Q: The target is a YlxR domain-containing protein from Synergistales: MMTKRRPRTCVACKTEKPKKELIRVVRSPEGHVYVDPTGKGQGRGAYVCSDQNCIEQAKKKDILSKALRTKVPAEIYEDLSQKLGESGNAGQ

The starting binder is a nanobody: EVQLVESGGGLVQPGRSLTLSCAASGFSIRIYFSGWYRQAPGKQRELVAAIFVRTINYADSVKGRFTISRDNAKNSIYLQMNSLRPEDTALYYCAAADVLDNEAYWGQGTQVTVSS

Predicted starting complex, target first:
């Protein structure tokens, strides 16, 4: 099957999703972890649903650290939770 | 609609400084990913600096010399470039994205040339 817009799998719920439903977190070659939705940041990427439940599950079990093979700073999870909370408060 | 307009590029001597600006419209920079990328002739576009909420990341080649910042009141992102080197010569692009959907928007680019 041709996949022009290749789907990715959420590391928390293990469900395959379109890119627009996922958040990309990357570990740079230098070992820095950051959120990079452009896809242009170099390094290993992992994806998690843009959903509060998946973000909280990933934080509770530190799933991104396993997926990226490095310790993910707590600020990454906190920033994602803040973004989701503010987007939900702003409505649609 | 999302729009990004870069400014501040130019020709400067090595060791000098420049400040790049990126004015954003159609979204709030406070809760979007924002970053600066650069592309030199014949090379791939690479990350220079990025900011998302509180998390800031720099390419190692610019760490300690460049600073990314944002001004929420002006809905603008800046790149302060100090101690410029000839290898910093590139077309610099502002990028922004809603991290919830991985859709990135790019400005037109502003040229920075560092030479004697």

Where does it sit?

A: It covers a target helix bearing Asp79, Lys83 and Glu86, a strand and loop running from His32 to Lys40, and a patch around Lys19 and Leu22. Numbering is sequential along each chain, not by antibody convention. All structures and binding outcomes here are predicted rather than measured.

Q: With that design as the baseline, does binding get worse or better with N102Y?

A: Worse, most likely. Asn102 in CDR3 hydrogen-bonds to the backbone of target Lys19 and Leu22. Tyrosine gives up those bonds to lie against target Arg5 and Lys20, and binder Tyr37 and Leu100 lose hydrogen bonds too. A small amide seems better suited to this exposed backbone.

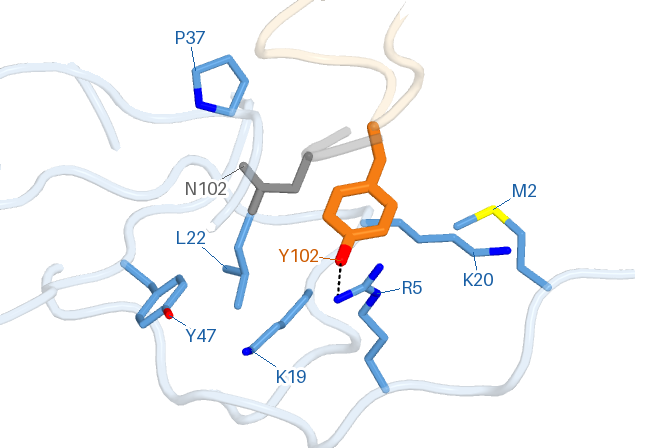
N102Y near target Lys19, Lys20 and Leu22, with the old side chain gray, the new one orange and target residues blue. Dashes in these pictures mark polar contacts in a single prediction; the description keeps to bonds found in a majority of the models.

Q: How's binding affected by F52R/D101E?

A: Negatively, in the prediction. Phe52 in CDR2 rests against target Val35, Asp79, Leu80 and Lys83. Arginine forms a salt bridge with Asp79 but leaves Leu80 and Lys83. In CDR3, Glu101 trades target Lys20 for a backbone hydrogen bond to Lys83, and the binder shifts. Lost hydrophobic packing may be the cost, though neither mutation is isolated.

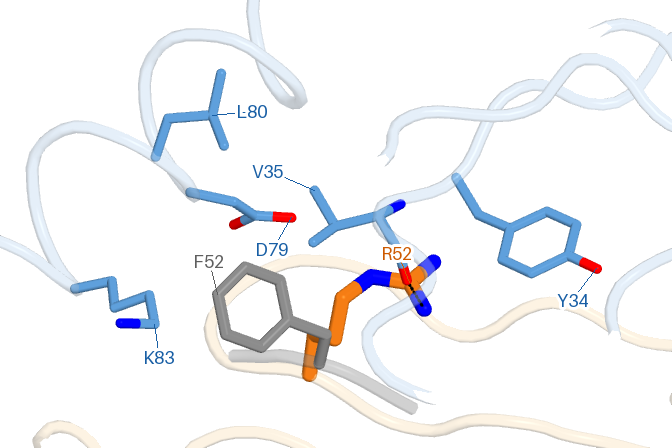
F52R beside target Val35, Asp79, Leu80 and Lys83.

Q: Is I31L a neutral change as far as binding goes?

A: Yes, it's predicted to be neutral. This CDR1 residue keeps its backbone hydrogen bond to target Lys83 and its contact with Glu86, while its other packing moves from Lys83 to Gln82. The baseline stays.

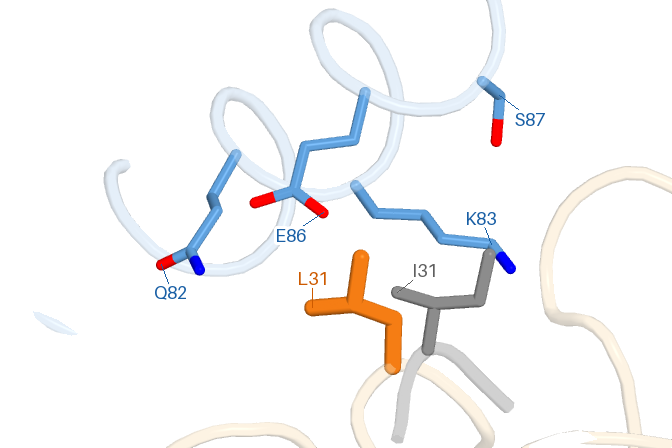
I31L beside target Gln82, Lys83 and Glu86.

Q: Is binding worse or better with T55H/A97W?

A: Far worse, most likely. Thr55 in CDR2 hydrogen-bonds to target Asp79, and Ala97 in CDR3 sits against target Pro37. Larger rings may not fit, but the variant cannot be placed reliably, so the cause is uncertain.

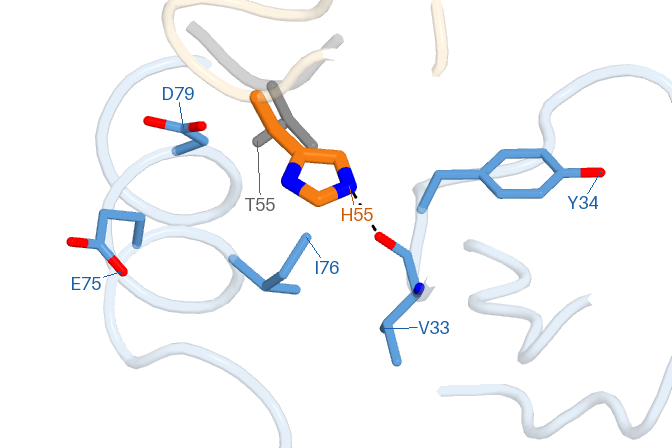
T55H with target Glu75, Ile76 and Asp79.

Q: What does Y58S/V99W do to binding?

A: Little, according to the prediction. Position 58 in CDR2 only grazes target His32 either way. In CDR3, Val99 touches target Val35 and Pro37, whereas tryptophan lies on Lys83 and Glu86, which binder Ile31 lets go. New contacts from binder Tyr32 and Asn102 may offset the losses. Neither mutation is kept.

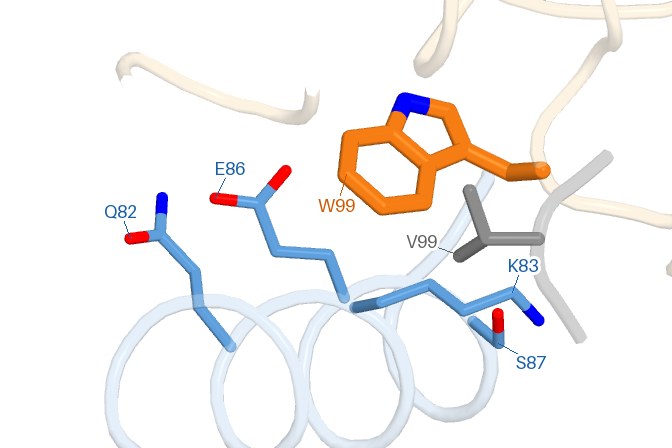
V99W near target Lys83 and Glu86, with the old binder laid onto the new pose.

Q: Is F33V neutral?

A: No, it's expected to be detrimental. Phe33 in CDR1 spans target Val35, Pro37 and Thr38. Valine is probably too short to cover that surface, though there is no dependable model of the complex to confirm it.

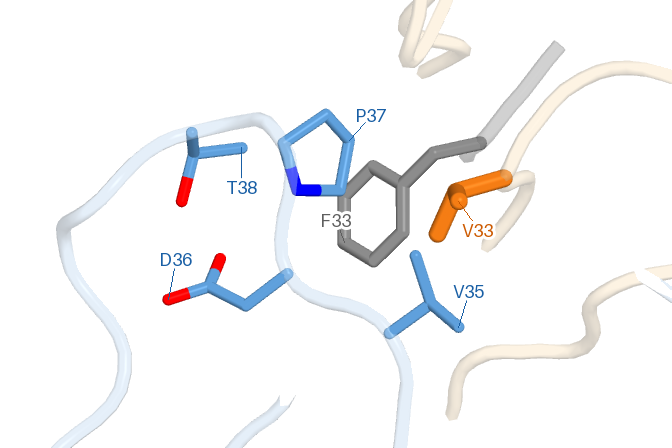
F33V with target Val35, Pro37 and Thr38.

Q: Does F52R/N102F make binding worse or better?

A: Much worse, most likely, and the binder's placement is uncertain. The design removes both the ring that meets target Val35 and Leu80 and the amide that bonds to the target backbone, plausibly loosening two anchors at once.

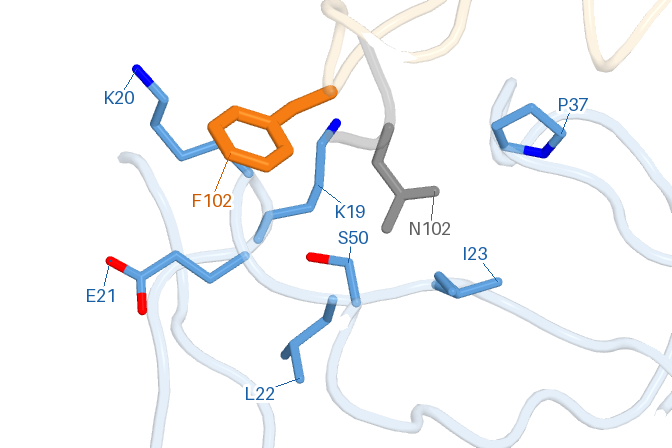
N102F laid onto the earlier design's pose, near target Lys19, Leu22 and Pro37.

Q: How's binding affected by I31L/N57H?

A: Positively, as modelled. Binder Leu31 keeps the contacts isoleucine makes. In CDR2, Asn57 touches target Tyr34, while histidine reaches His32 as well. Since I31L alone is neutral, the gain probably comes from setting a ring against these two aromatic residues. This design becomes the baseline.

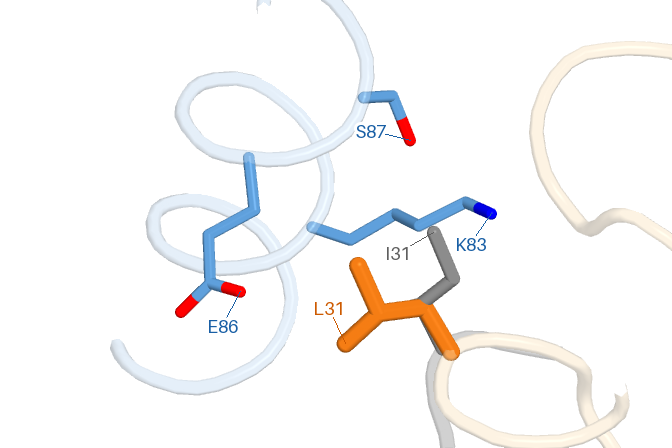
I31L beside target Lys83, Glu86 and Ser87.

Q: Is F33R a neutral change?

A: No, it's predicted to be severely detrimental. No trustworthy pose emerges, but a flexible, charged side chain seems a poor match for nonpolar target Val35 and Pro37. Together with F33V, this suggests a need for a broad hydrophobic face.

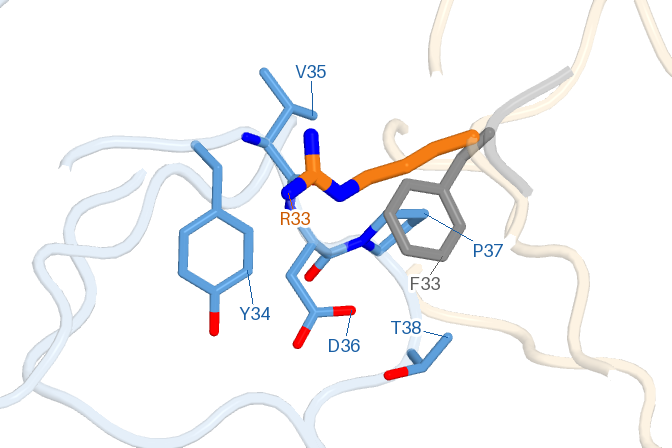
F33R laid onto the earlier design's pose, near target Val35, Pro37 and Thr38.

Q: Does binding get worse or better with H57K/V99Y?

A: Far worse, most likely. Binder Lys57 keeps target Tyr34 but loses His32. Binder Tyr99 leaves target Val35 and Pro37 to lie along Lys83, Glu86 and Ser87, while binder Leu31 and Phe52 lose packing on that helix. Either mutation could be responsible.

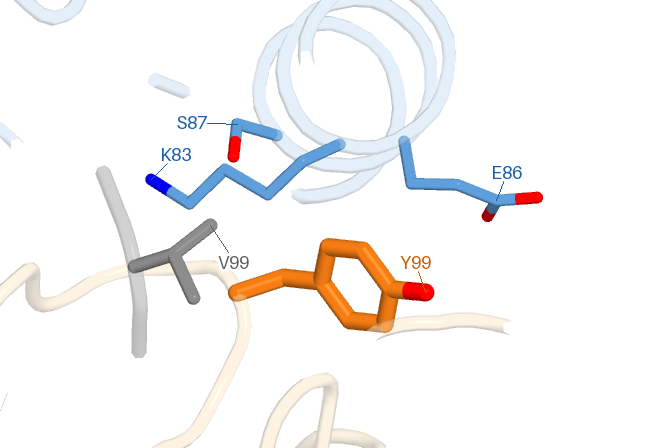
V99Y near target Lys83, Glu86 and Ser87, with the old binder laid onto the new pose.

Q: How does R54Q/V99M affect binding?

A: Negatively, by the prediction. Arg54 in CDR2 forms salt bridges with target Glu78 and Asp79; glutamine hydrogen-bonds to Asp79 but has no charge to offer. Binder Met99 trades target Val35 and Pro37 for Ile23 and Leu80. The lost charge pairing and the altered packing may both contribute.

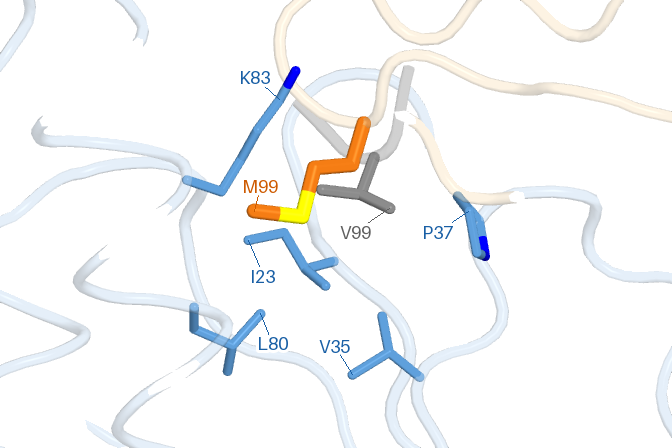
V99M among target Ile23, Val35, Pro37, Leu80 and Lys83.

Q: Is L31R neutral for binding?

A: Yes, as computed. The backbone hydrogen bond to target Lys83 survives, although packing on Lys83 and Glu86 goes, as does binder Arg30's salt bridge. The backbone may matter more than the side chain here. The baseline keeps leucine.

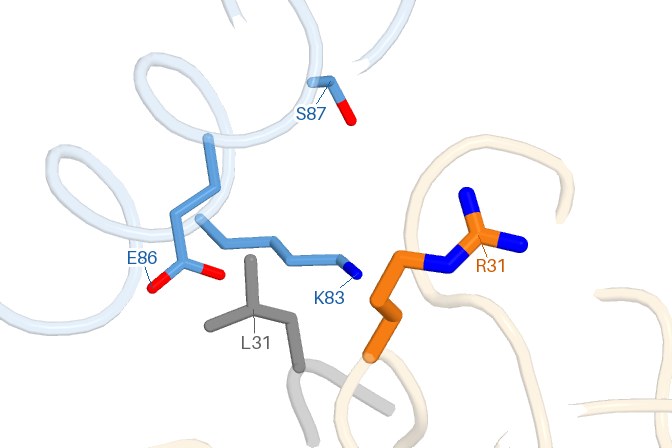
L31R beside target Lys83 and Glu86.

Q: Is binding worse or better with H57M?

A: Most likely neither. Methionine lies against target His32 and Tyr34 as histidine does, suggesting that covering both matters more than having a ring. Histidine stays.

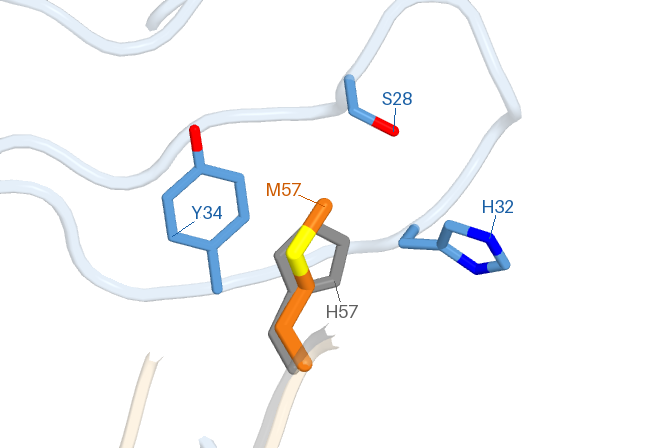
H57M beside target His32 and Tyr34.

Q: How's binding affected by L100I?

A: It isn't, really, in the prediction. Both isomers at this CDR3 position touch target Ser50, Lys83 and Leu84, so the spot appears to tolerate either branching pattern. Leucine is retained.

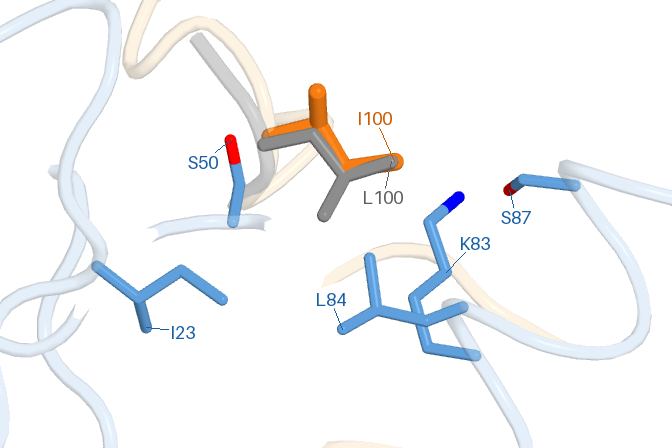
L100I among target Ser50, Lys83 and Leu84.

Q: Is V53T/N102H a neutral change?

A: No, it's likely detrimental. Thr53 in CDR2 adds a hydrogen bond to target Asp79, but binder Arg54 loses its backbone bond to that residue. Binder His102 bonds to the backbone of target Lys20 and Leu22 instead of Lys19 and Leu22. The new polar contacts may simply displace better ones, though the two mutations' effects can't be separated.

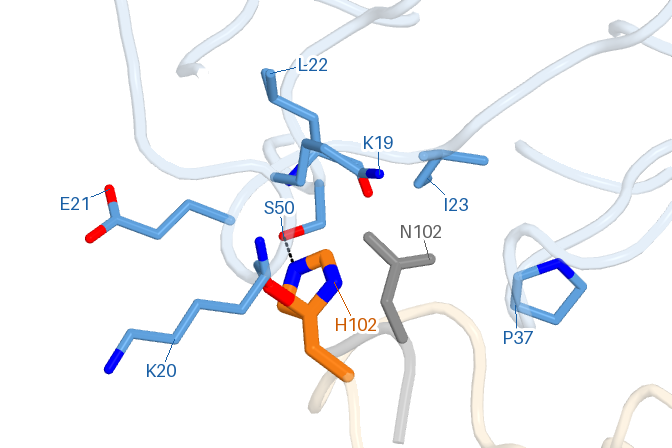
N102H beside target Lys19, Lys20 and Leu22.

Q: Does binding get worse or better with F52R/V99Y?

A: Much worse, most likely. Binder Arg52 touches target Tyr34 and Val35 but loses phenylalanine's hold on the helix. Binder Tyr99 again leaves target Val35 and Pro37, and binder Leu31 detaches from target Lys83 and Glu86. The hydrophobic center seems to be disrupted from both sides.

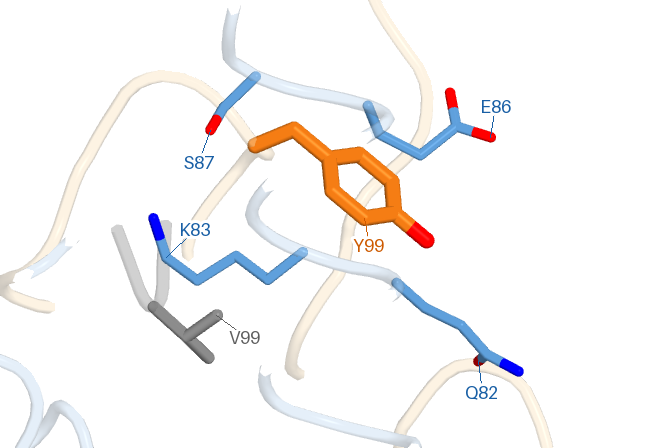
V99Y near target Lys83, Glu86 and Ser87, with the old binder superimposed on the new pose.

Q: What does V53I do to binding?

A: It's predicted to help. Binder Val53 touches only target Asp79, while isoleucine extends to Gln82 and Lys83, and binder Leu100 picks up target Ile23. The extra carbon probably fills space along the helix. This becomes the baseline.

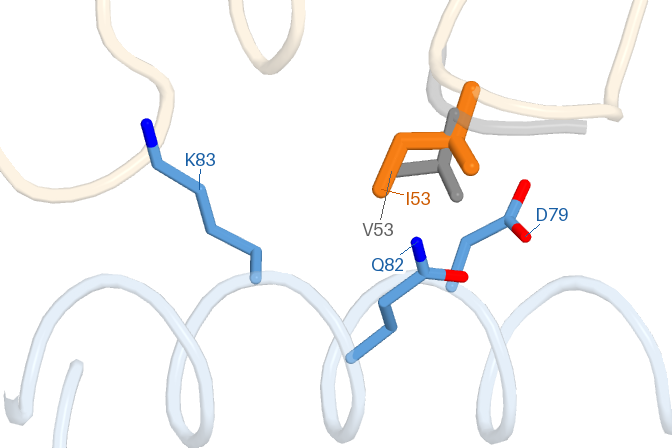
V53I beside target Asp79, Gln82 and Lys83.

Q: Is D101T neutral as far as binding goes?

A: No, it's modelled as beneficial, and it is kept. Either residue only brushes target Lys20. Elsewhere, binder Leu31 gains target Gln82 and binder Ile53 loses target Lys83. These contacts don't explain the improvement.

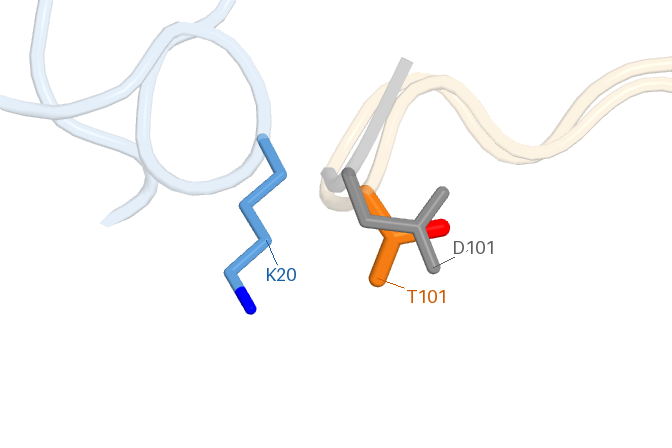
D101T near target Lys20.

Q: Which design comes out best overall?

A: The one carrying I31L/V53I/N57H/D101T, which has a confidently modelled interface and is predicted to bind far better than the start: EVQLVESGGGLVQPGRSLTLSCAASGFSIRLYFSGWYRQAPGKQRELVAAIFIRTIHYADSVKGRFTISRDNAKNSIYLQMNSLRPEDTALYYCAAADVLTNEAYWGQGTQVTVSS

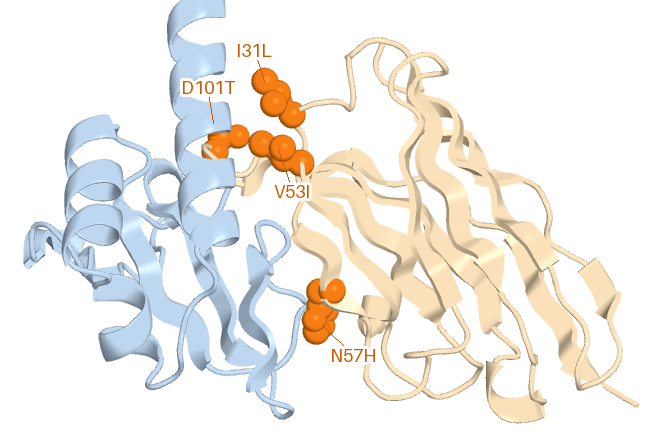
The whole final complex, target pale blue and binder pale orange, with the mutated side chains as orange spheres.

Q: What does this target want from a binder?

A: The predictions favor a hydrophobic center: binder Phe33 and a compact Val99 over target Val35 and Pro37, binder Phe52 between target Val35 and Leu80, and leucine or isoleucine at binder position 100. Around it, they favor modest gains in reach, with isoleucine at 53 along the target helix and histidine or methionine at 57 across target His32 and Tyr34.

The favored designs also keep their polar anchors: binder Arg54 and Thr55 at the helix's acidic residues, binder Asp98 paired with target Lys83, and binder Asn102 on the target backbone. Binder position 31 is tolerant, and threonine is preferred to aspartate at 101 for no evident reason.

The predictions argue against shrinking or charging binder Phe33, or putting a ring at 102. Arginine at 52, the bulky pair at 55 and 97, and larger residues at 99 also look risky, although these appear only in combinations, and the design with Trp99 comes out about even.